Mutating a nanobody against a Nocardia TUDOR domain protein

The target is the hypervirulence associated protein TUDOR domain-containing protein from Nocardia, possibly one domain of it: MGEVFAVGDRIEWWSDIDGGPAEPGDPGAKKHTGTVASVHRNPNDDRQVVAYLVTSRSGVAGTYTTTVRPDLHRPTAATS

The starting nanobody, numbered sequentially along its chain, is: QVQLQESGGGLVQPGGSLRLSCAASGRIFRILEMSWFRQAPGKEREFVAVAVRYRGSTFYADSVQGRFTVSRDDAKNTVYLQMNSLKPEDTAVYYCAILALDRGDEPPEYWGQGTQVTVSA

Predicted starting complex, target first:
């Protein structure tokens, strides 16, 4: 998957209860959405994003920041 | 309801080491991420390191990769940051933060008050 996101992009991903990888339909899988706040690249290969910091919302609980890893969470562009 | 207590900051010469600690207490049920951020005067807060619950994964900002090590002790709800080979540009107030999802109506993110780290010749 070669899609790379920029600060301000909205992305979505799935994770399990421990923050690990999950697929839609897996038991306990949850869908998340958020906005990319920063992009962190491999210092020896700037074509490789190793993590995004993402600002997300938790219903009535407000906003939070979390780490989304392309190699683990395989984020895609959010549709809404 | 949740308190974060940071410690271990101070003044150190370039090339030196410090170890920061941050203990979380209060009504805590599941901590998914334990993180360190820092803010130098006149700059925006920046990410330093995170210890993720999933498989004990860690991730670092490229500016500290190879010099800093983050770890967590889930039995004590404590995160550590071992900082080696310190440089003047590491001077900042260091904040710990935790992310505890699935808490209903409470904010999922909590921050400490910060601890000063100063690296000067």
């Amino acid at each position: 998957m070669g899609e790379v996101f920029a600060v301000g992009d909205r992305i979505e991903w799935w994770s399990d209860i421990d923050g690990g990888p999950a697929e839609p339909g897996d038991p306990g899988a949850k869908k998340h959405t958020g906005t990319v706040a920063s992009v962190h690249r491999n210092p020896n290969d700037d074509r490789q994003v190793v993590a995004y910091l993402v600002t997300s919302r938790s219903g009535v609980a407000g906003t939070y920041t979390t780490t989304v890893r392309p190699d683990l969470h395989r984020p895609t562009a959010a549709t809404s | 309801q949740v308190q974060l207590q940071e410690s271990g900051g101070g003044l150190v010469q370039p090339g030196g080491s410090l170890r920061l600690s941050c203990a979380a207490s209060g009504r805590i049920f599941r901590i998914l991420e334990m993180s360190w951020f820092r803010q130098a005067p006149g700059k925006e807060r920046e990410f330093v390191a995170v210890a993720v619950r999933y498989r004990g994964s860690t991730f670092y900002a490229d500016s500290v990769q190879g010099r800093f090590t983050v770890s967590r002790d889930d039995a004590k709800n404590t995160v550590y940051l071992q900082m080696n080979s310190l440089k003047p540009e590491d001077t900042a107030v260091y904040y710990c933060a935790i992310l505890a999802l699935d808490r209903g109506d409470e904010p999922p993110e909590y921050w400490g008050q910060g601890t000063q780290v100063t690296v000067s010749a």

All structures and outcomes here are computational predictions, judged at the binding interface, not measurements.

The L32F+V50L+D102L variant is predicted to bind the target worse than the starting design. Originally, Leu32 in the binder's CDR1 loop rests against target Asp18, Val50 in CDR2 grazes target Thr67, and Asp102 in CDR3 forms a salt bridge with target Lys30. The mutant cannot be placed reliably on the target. Added bulk or the lost charge could be responsible, and the starting design remains the current lead.

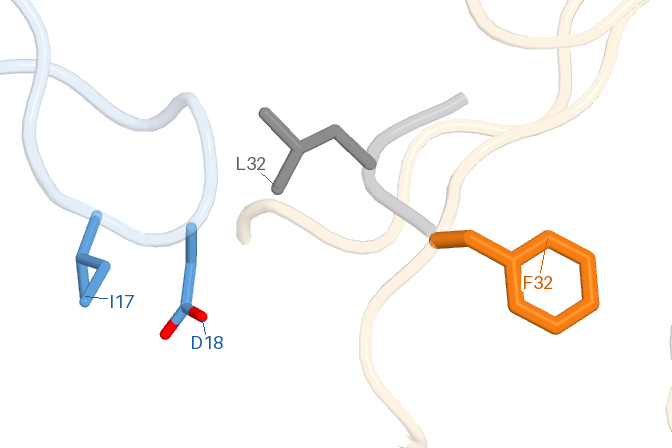
L32F laid onto the earlier pose, with the old side chain gray, the new one orange, and target Ile17 and Asp18 blue. Here and below, any dashes link polar atoms that lie close in one sampled model; the text follows the consensus of the predictions, so the two can differ.

In terms of predicted binding, V50I+T58I+E109K makes the binder inferior to the current lead. In CDR2, Val50 contributes little contact and Thr58 none that persists, whereas Glu109 in CDR3 lies against target Tyr64 and hydrogen bonds to the backbone of target Thr65. Reversing that charge is a plausible cause, but three simultaneous mutations and an uncertain pose leave the question open.

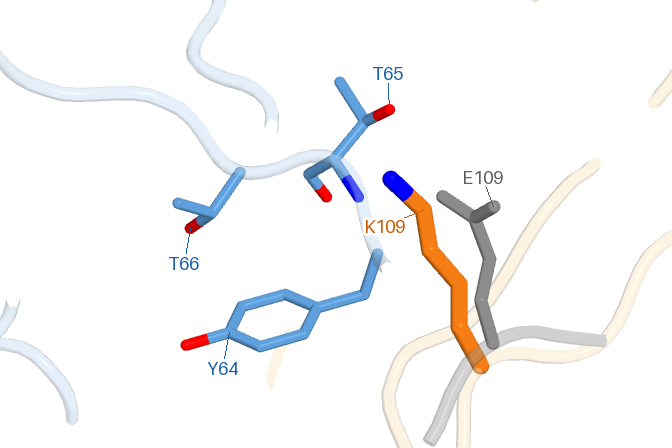
E109K laid onto the earlier pose, beside target Tyr64, Thr65 and Thr66.

Engineered into the current lead, the Y54M mutation is expected to loosen binding. Tyr54 in CDR2 spreads across a target loop, Asp18, Gly19, Gly20 and Pro21, and reaches target Leu72. Glycines leave their backbone exposed, offering a surface that suits a flat ring. Flexible methionine probably covers it less well, although the mutant yields no dependable pose to confirm this.

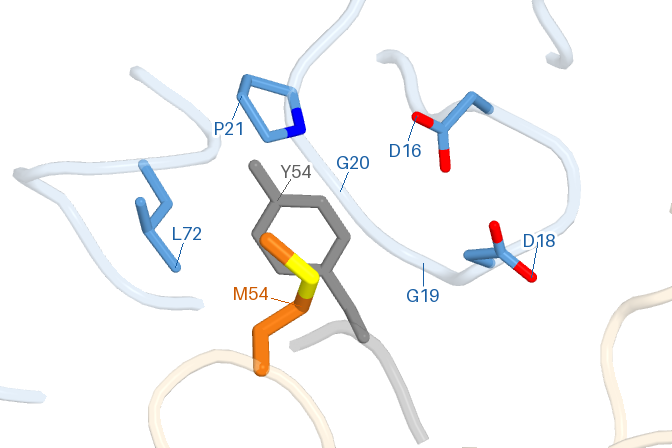
Y54M with target Asp18, Gly19, Gly20, Pro21 and Leu72.

The Y54N+G104M+E106V variant is predicted to bind far worse. It trades the same ring for a small polar side chain and alters two CDR3 residues: Gly104, which has no stable contact, and Glu106, which brushes target Ala61. Its placement is uncertain. Losing the tyrosine likely contributes, but the CDR3 mutations may add to the damage.

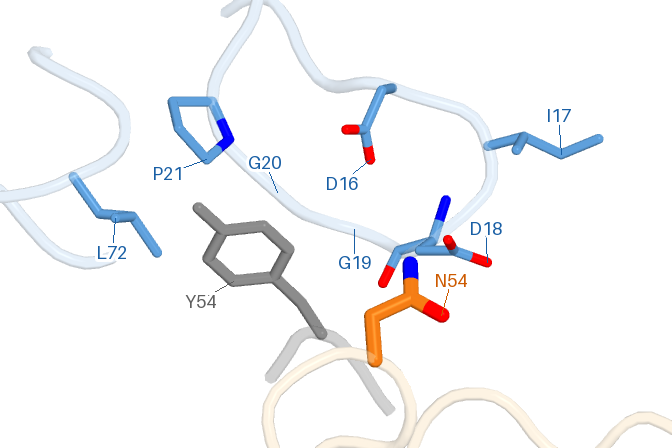
Y54N laid onto the earlier pose, near target Asp16 through Pro21 and Leu72.

For modelled binding, L32V leaves the binder on par with the current lead. Where leucine leans on target Asp18, the shorter valine only skims target Ile17, Asp18 and Gly19. Meanwhile binder Arg53 gains packing against that aspartate, which may compensate. Position 32 appears to tolerate a smaller hydrophobic residue, but the mutation is not kept.

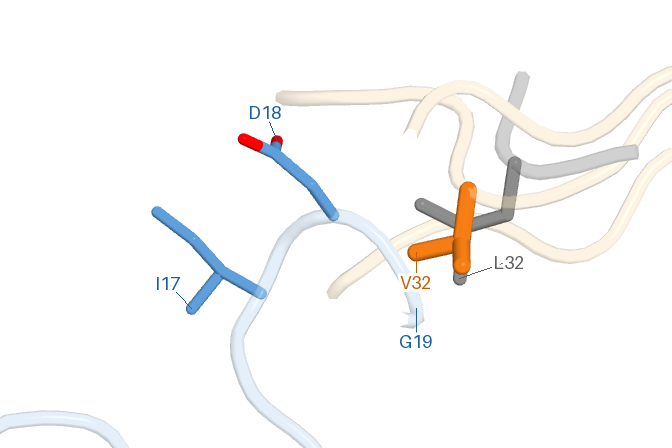
L32V beside target Ile17, Asp18 and Gly19.

Introduced together, T58S+G104N+D105T tightens predicted binding, and this mutant becomes the current lead. Binder positions 58 and 104 have no lasting contact before or after, and the new Thr105 in CDR3 just reaches target Lys30. Packing grows elsewhere: binder Arg30 against target Asp18, and binder Glu33 and Val50 against target Thr67. The benefit may therefore be indirect, through how the loops settle, and cannot be assigned to one mutation.

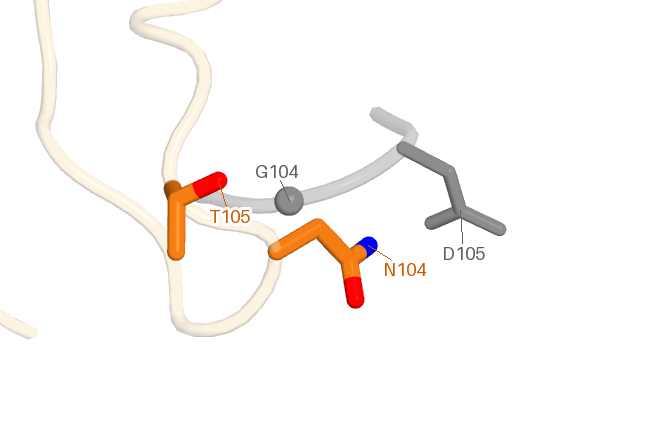
D105T and G104N, with the old binder laid onto the new pose and no target residue near enough to draw.

The E33H variant is computed to bind far worse than the new lead. Glu33 in CDR1 nestles against Thr66 and Thr67 on a target strand, hydrogen bonding to both and to the backbone of the latter. A carboxylate can accept several hydrogen bonds at once, an arrangement that a histidine ring probably cannot reproduce. No trustworthy pose emerges for the mutant.

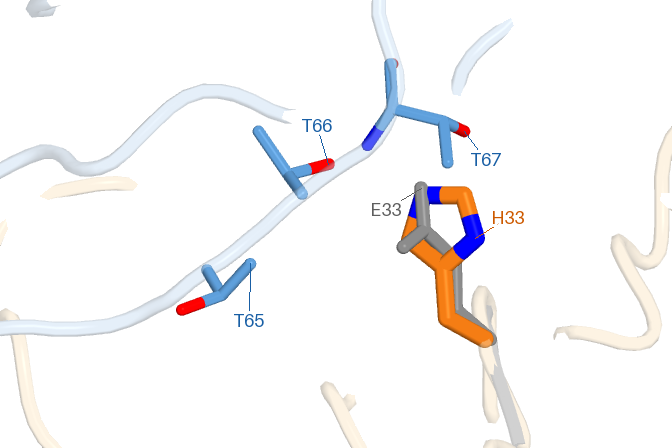
E33H laid onto the earlier pose, with target Thr65, Thr66 and Thr67.

In terms of predicted binding, T105G makes the binder superior to the current lead, and it is carried forward. Threonine makes only glancing contact with target Lys30, while glycine hydrogen bonds to it through its own backbone. Glycine allows backbone angles that other residues disfavor, which may let CDR3 turn toward the lysine. The backbone of binder Tyr60 also gains a hydrogen bond to target His40, though binder Glu109 loses packing against target Thr65.

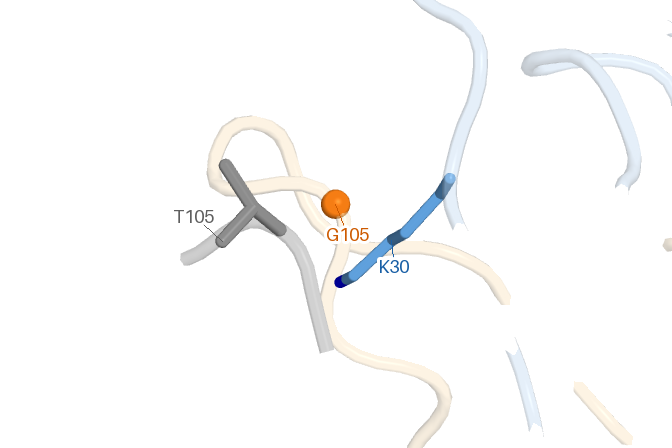
T105G beside target Lys30.

Built into the current lead, V52F is expected to loosen binding greatly. Val52 in CDR2 sits against target Thr67, the same residue that binder Glu33 engages. The mutant has no reliable pose, but a reasonable inference is that phenylalanine is too large for this space and pushes the neighboring contacts apart.

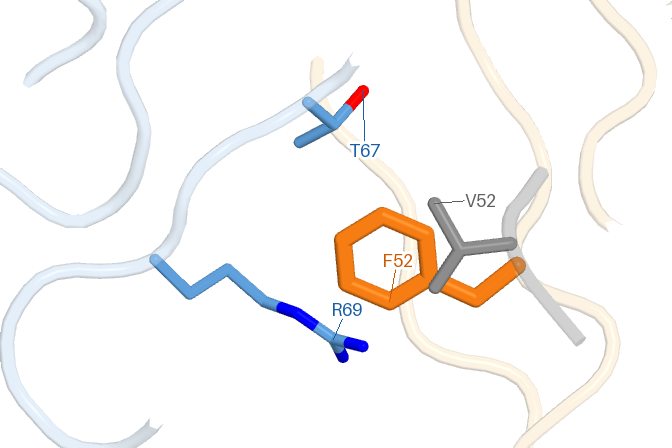
V52F laid onto the earlier pose, near target Thr67 and Arg69.

The Y54R variant is predicted to bind far worse. In the current lead, Tyr54 covers the target's Asp18 to Pro21 loop and Leu72, and its backbone hydrogen bonds to target Arg69. Arginine might seem a good partner for the aspartate, yet the mutant cannot be positioned with confidence. A long, charged side chain probably fits this largely uncharged patch poorly, and target Arg69 may repel it.

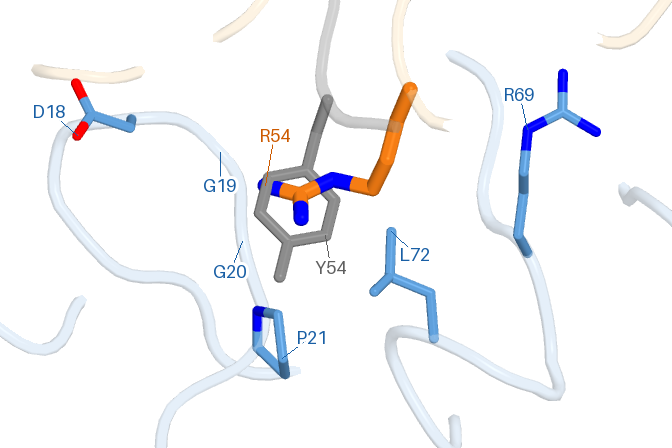
Y54R with target Asp18 through Pro21, Arg69 and Leu72.

For computed binding, R30N+Y54H+P108S leaves the binder inferior to the current lead. In CDR1, Asn30 exchanges arginine's salt bridge with target Asp18 for a hydrogen bond to the backbone of target Ile17. Binder His54 retains target Gly20, Leu72 and Arg69 but no longer covers Asp18, Gly19 or Pro21. In CDR3, Ser108 stays at the margin, while Pro107 gains contact with target Ser58 and Glu106 loses its hydrogen bond there. The missing salt bridge and smaller ring are both plausible causes.

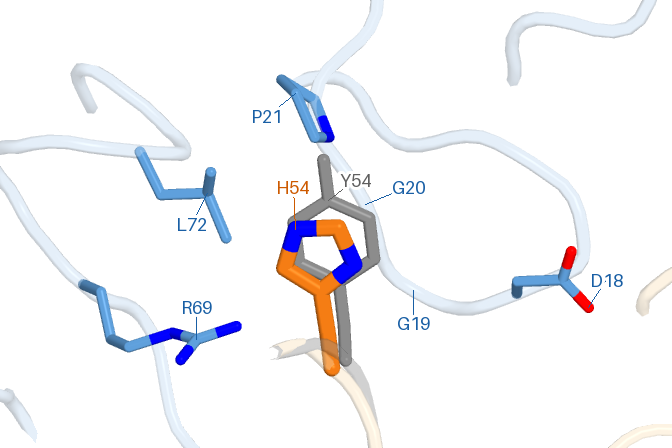
Y54H with target Asp18 through Pro21, Arg69 and Leu72.

Engineered into the current lead, L99I sharply loosens predicted binding. Leu99 in CDR3 touches both Tyr64 and Thr66 on the target strand, whereas isoleucine keeps only the tyrosine. Binder Val52, Tyr60 and Glu106 also lose contacts with target Thr67, His40 and Val60, respectively. Isoleucine has the same atoms as leucine but branches nearer the backbone, so shape seems to matter here beyond hydrophobicity.

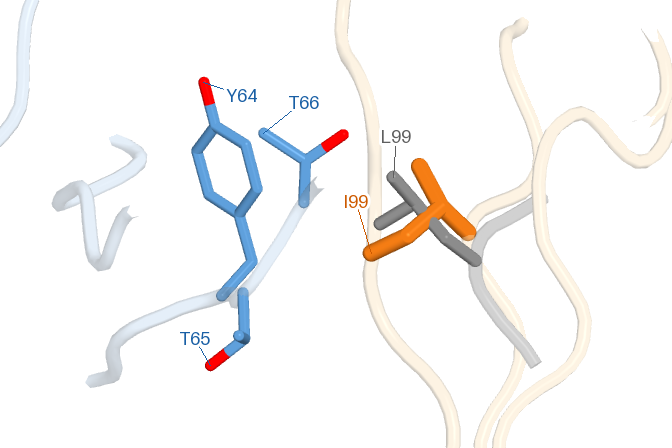
L99I against target Tyr64, Thr65 and Thr66.

The F59L variant is modelled to bind worse. Phe59 in CDR2 contacts target Val50, Ala51 and Arg69; leucine keeps Ala51 and picks up target His40 in place of the others. Binder Val52 also parts from target Thr67, and framework Gln65 from target Pro43. The broad ring presumably fills this patch in a way that helps seat its neighbors.

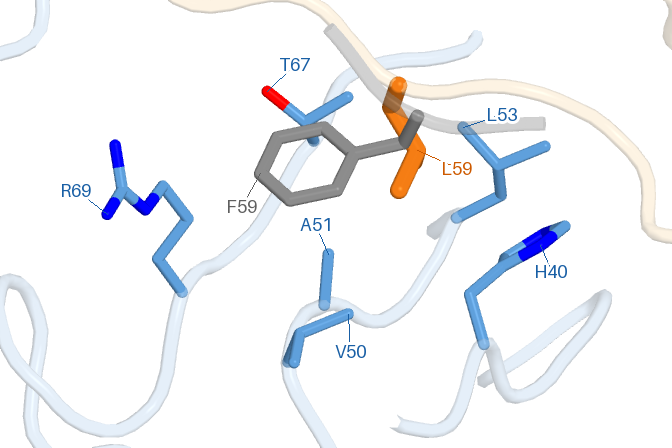
F59L among target His40, Val50, Ala51, Leu53, Thr67 and Arg69.

In terms of predicted binding, P108Y makes the binder far superior, and the mutant becomes the current lead. Proline in this CDR3 position scarcely reaches target Ala61, while tyrosine lies against both Val60 and Ala61 of that target loop. Covering these nonpolar side chains with a large ring likely explains much of the gain. Binder Leu32 also adds contact with target Gly19, and binder Pro107 with target Ser58.

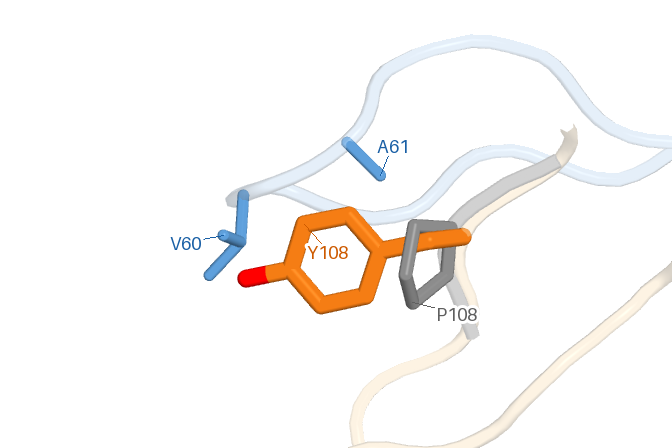
P108Y beside target Val60 and Ala61.

Placed in this lead, Y54I is expected to weaken binding greatly. Isoleucine preserves the backbone hydrogen bond to target Arg69, but of tyrosine's packing partners only target Gly20 remains. Binder Phe29 and Arg30 also slip off target Ile17, amid other contact shifts. As with methionine, a hydrophobic side chain alone seems unable to replace the wide aromatic face.

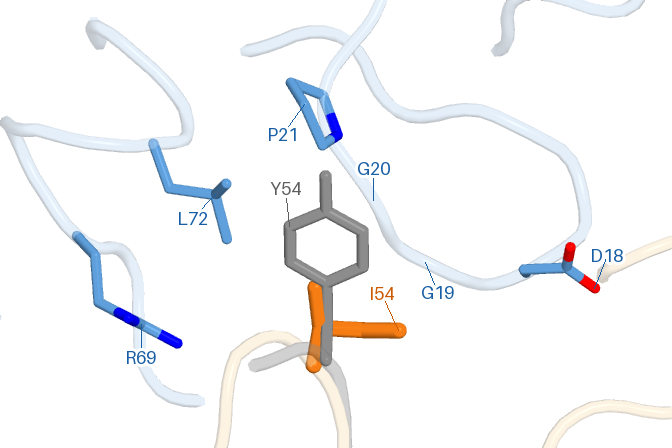
Y54I with target Asp18 through Pro21, Arg69 and Leu72.

The P107N variant is predicted to bind worse. Pro107 in CDR3 rests on target Ser58 and Tyr64. Asparagine stays against the tyrosine and adds a hydrogen bond to it, but leaves the serine. Binder Arg30, Leu32 and Phe59 lose contacts too, although binder Val50 gains packing. The new bond apparently does not repay the loss of proline's packing and rigidity.

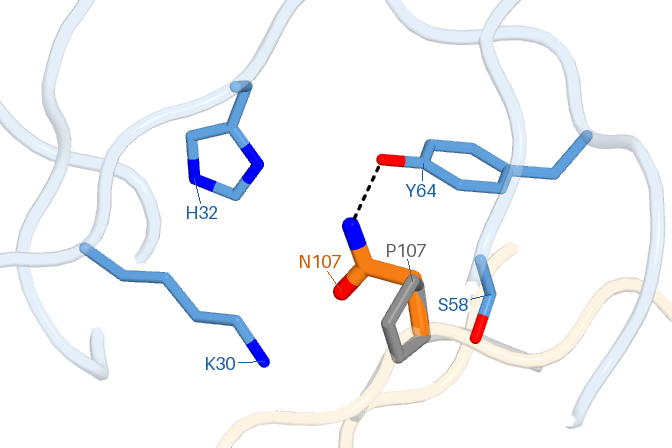
P107N with target Lys30, His32, Ser58 and Tyr64.

Tried again with Tyr108 present, L99I makes the binder inferior to the current lead in predicted binding. Isoleucine once more holds target Tyr64 and lets go of Thr66, and binder Phe29 and Leu32 lose target Ile17 and Gly19, respectively. The penalty is milder than before, but its recurrence supports a preference for leucine's shape.

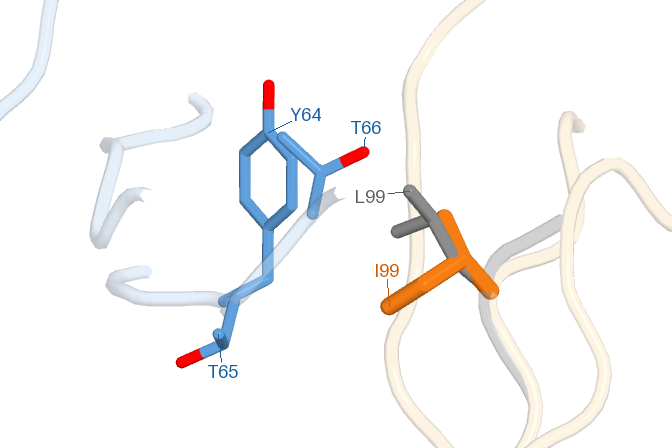
L99I beside target Tyr64, Thr65 and Thr66.

Added to the current lead, L32K+Y108D+E109R loosens modelled binding. Binder Lys32 gains a hydrogen bond to target Thr66 but leaves target Asp18, which also loses its salt bridge with binder Arg53. In CDR3, Asp108 keeps target Val60 without Ala61, and Arg109 keeps target Tyr64 without the hydrogen bond to the Thr65 backbone. A carboxylate probably suits the nonpolar loop poorly, but any of these mutations could contribute.

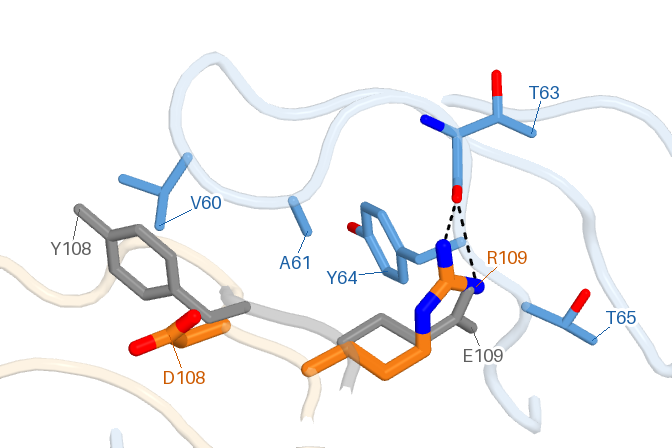
E109R and Y108D with target Val60, Ala61, Thr63, Tyr64 and Thr65.

The best design overall carries T58S+G104N+D105G+P108Y, has a confidently modelled interface, and is predicted to bind far better than the start: QVQLQESGGGLVQPGGSLRLSCAASGRIFRILEMSWFRQAPGKEREFVAVAVRYRGSSFYADSVQGRFTVSRDDAKNTVYLQMNSLKPEDTAVYYCAILALDRNGEPYEYWGQGTQVTVSA

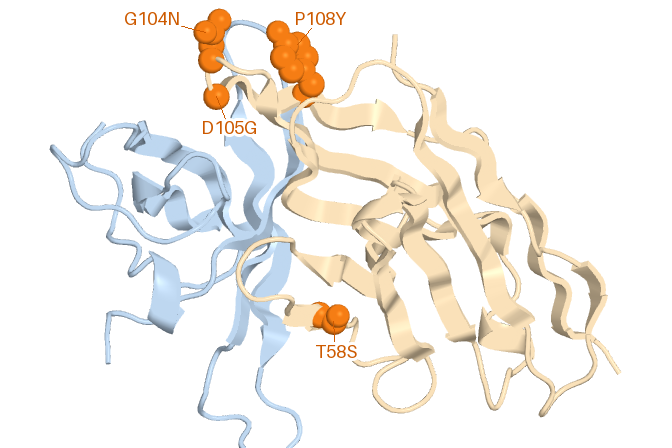
The final complex, with the target pale blue, the binder pale orange, and side chains that differ from the start as orange spheres.

The predictions favor aromatic rings over two target loops: binder Tyr54 across Asp18 to Pro21, and binder Tyr108 on Val60 and Ala61. Phenylalanine is likewise preferred to leucine at binder position 59, against target Val50 and Ala51. Along the target strand from Tyr64 to Thr67, they favor a close fit from binder Val52, Leu99 and Pro107, with hydrogen bonds from Glu33.

Charged partners complete the modelled interface. Binder Arg30 and Arg53 pair with target Asp18, binder Glu106 pairs with target Lys30, and binder Glu109 hydrogen bonds to the target strand's backbone, although none of these is tested alone. Glycine is favored over threonine at binder position 105, and position 32 accepts leucine or valine.

The changes to avoid in the binder, by these predictions, are giving up the Tyr54 ring or the Glu33 carboxylate, adding bulk at 52, moving the branch point at 99, and trading Pro107 for a hydrogen bond.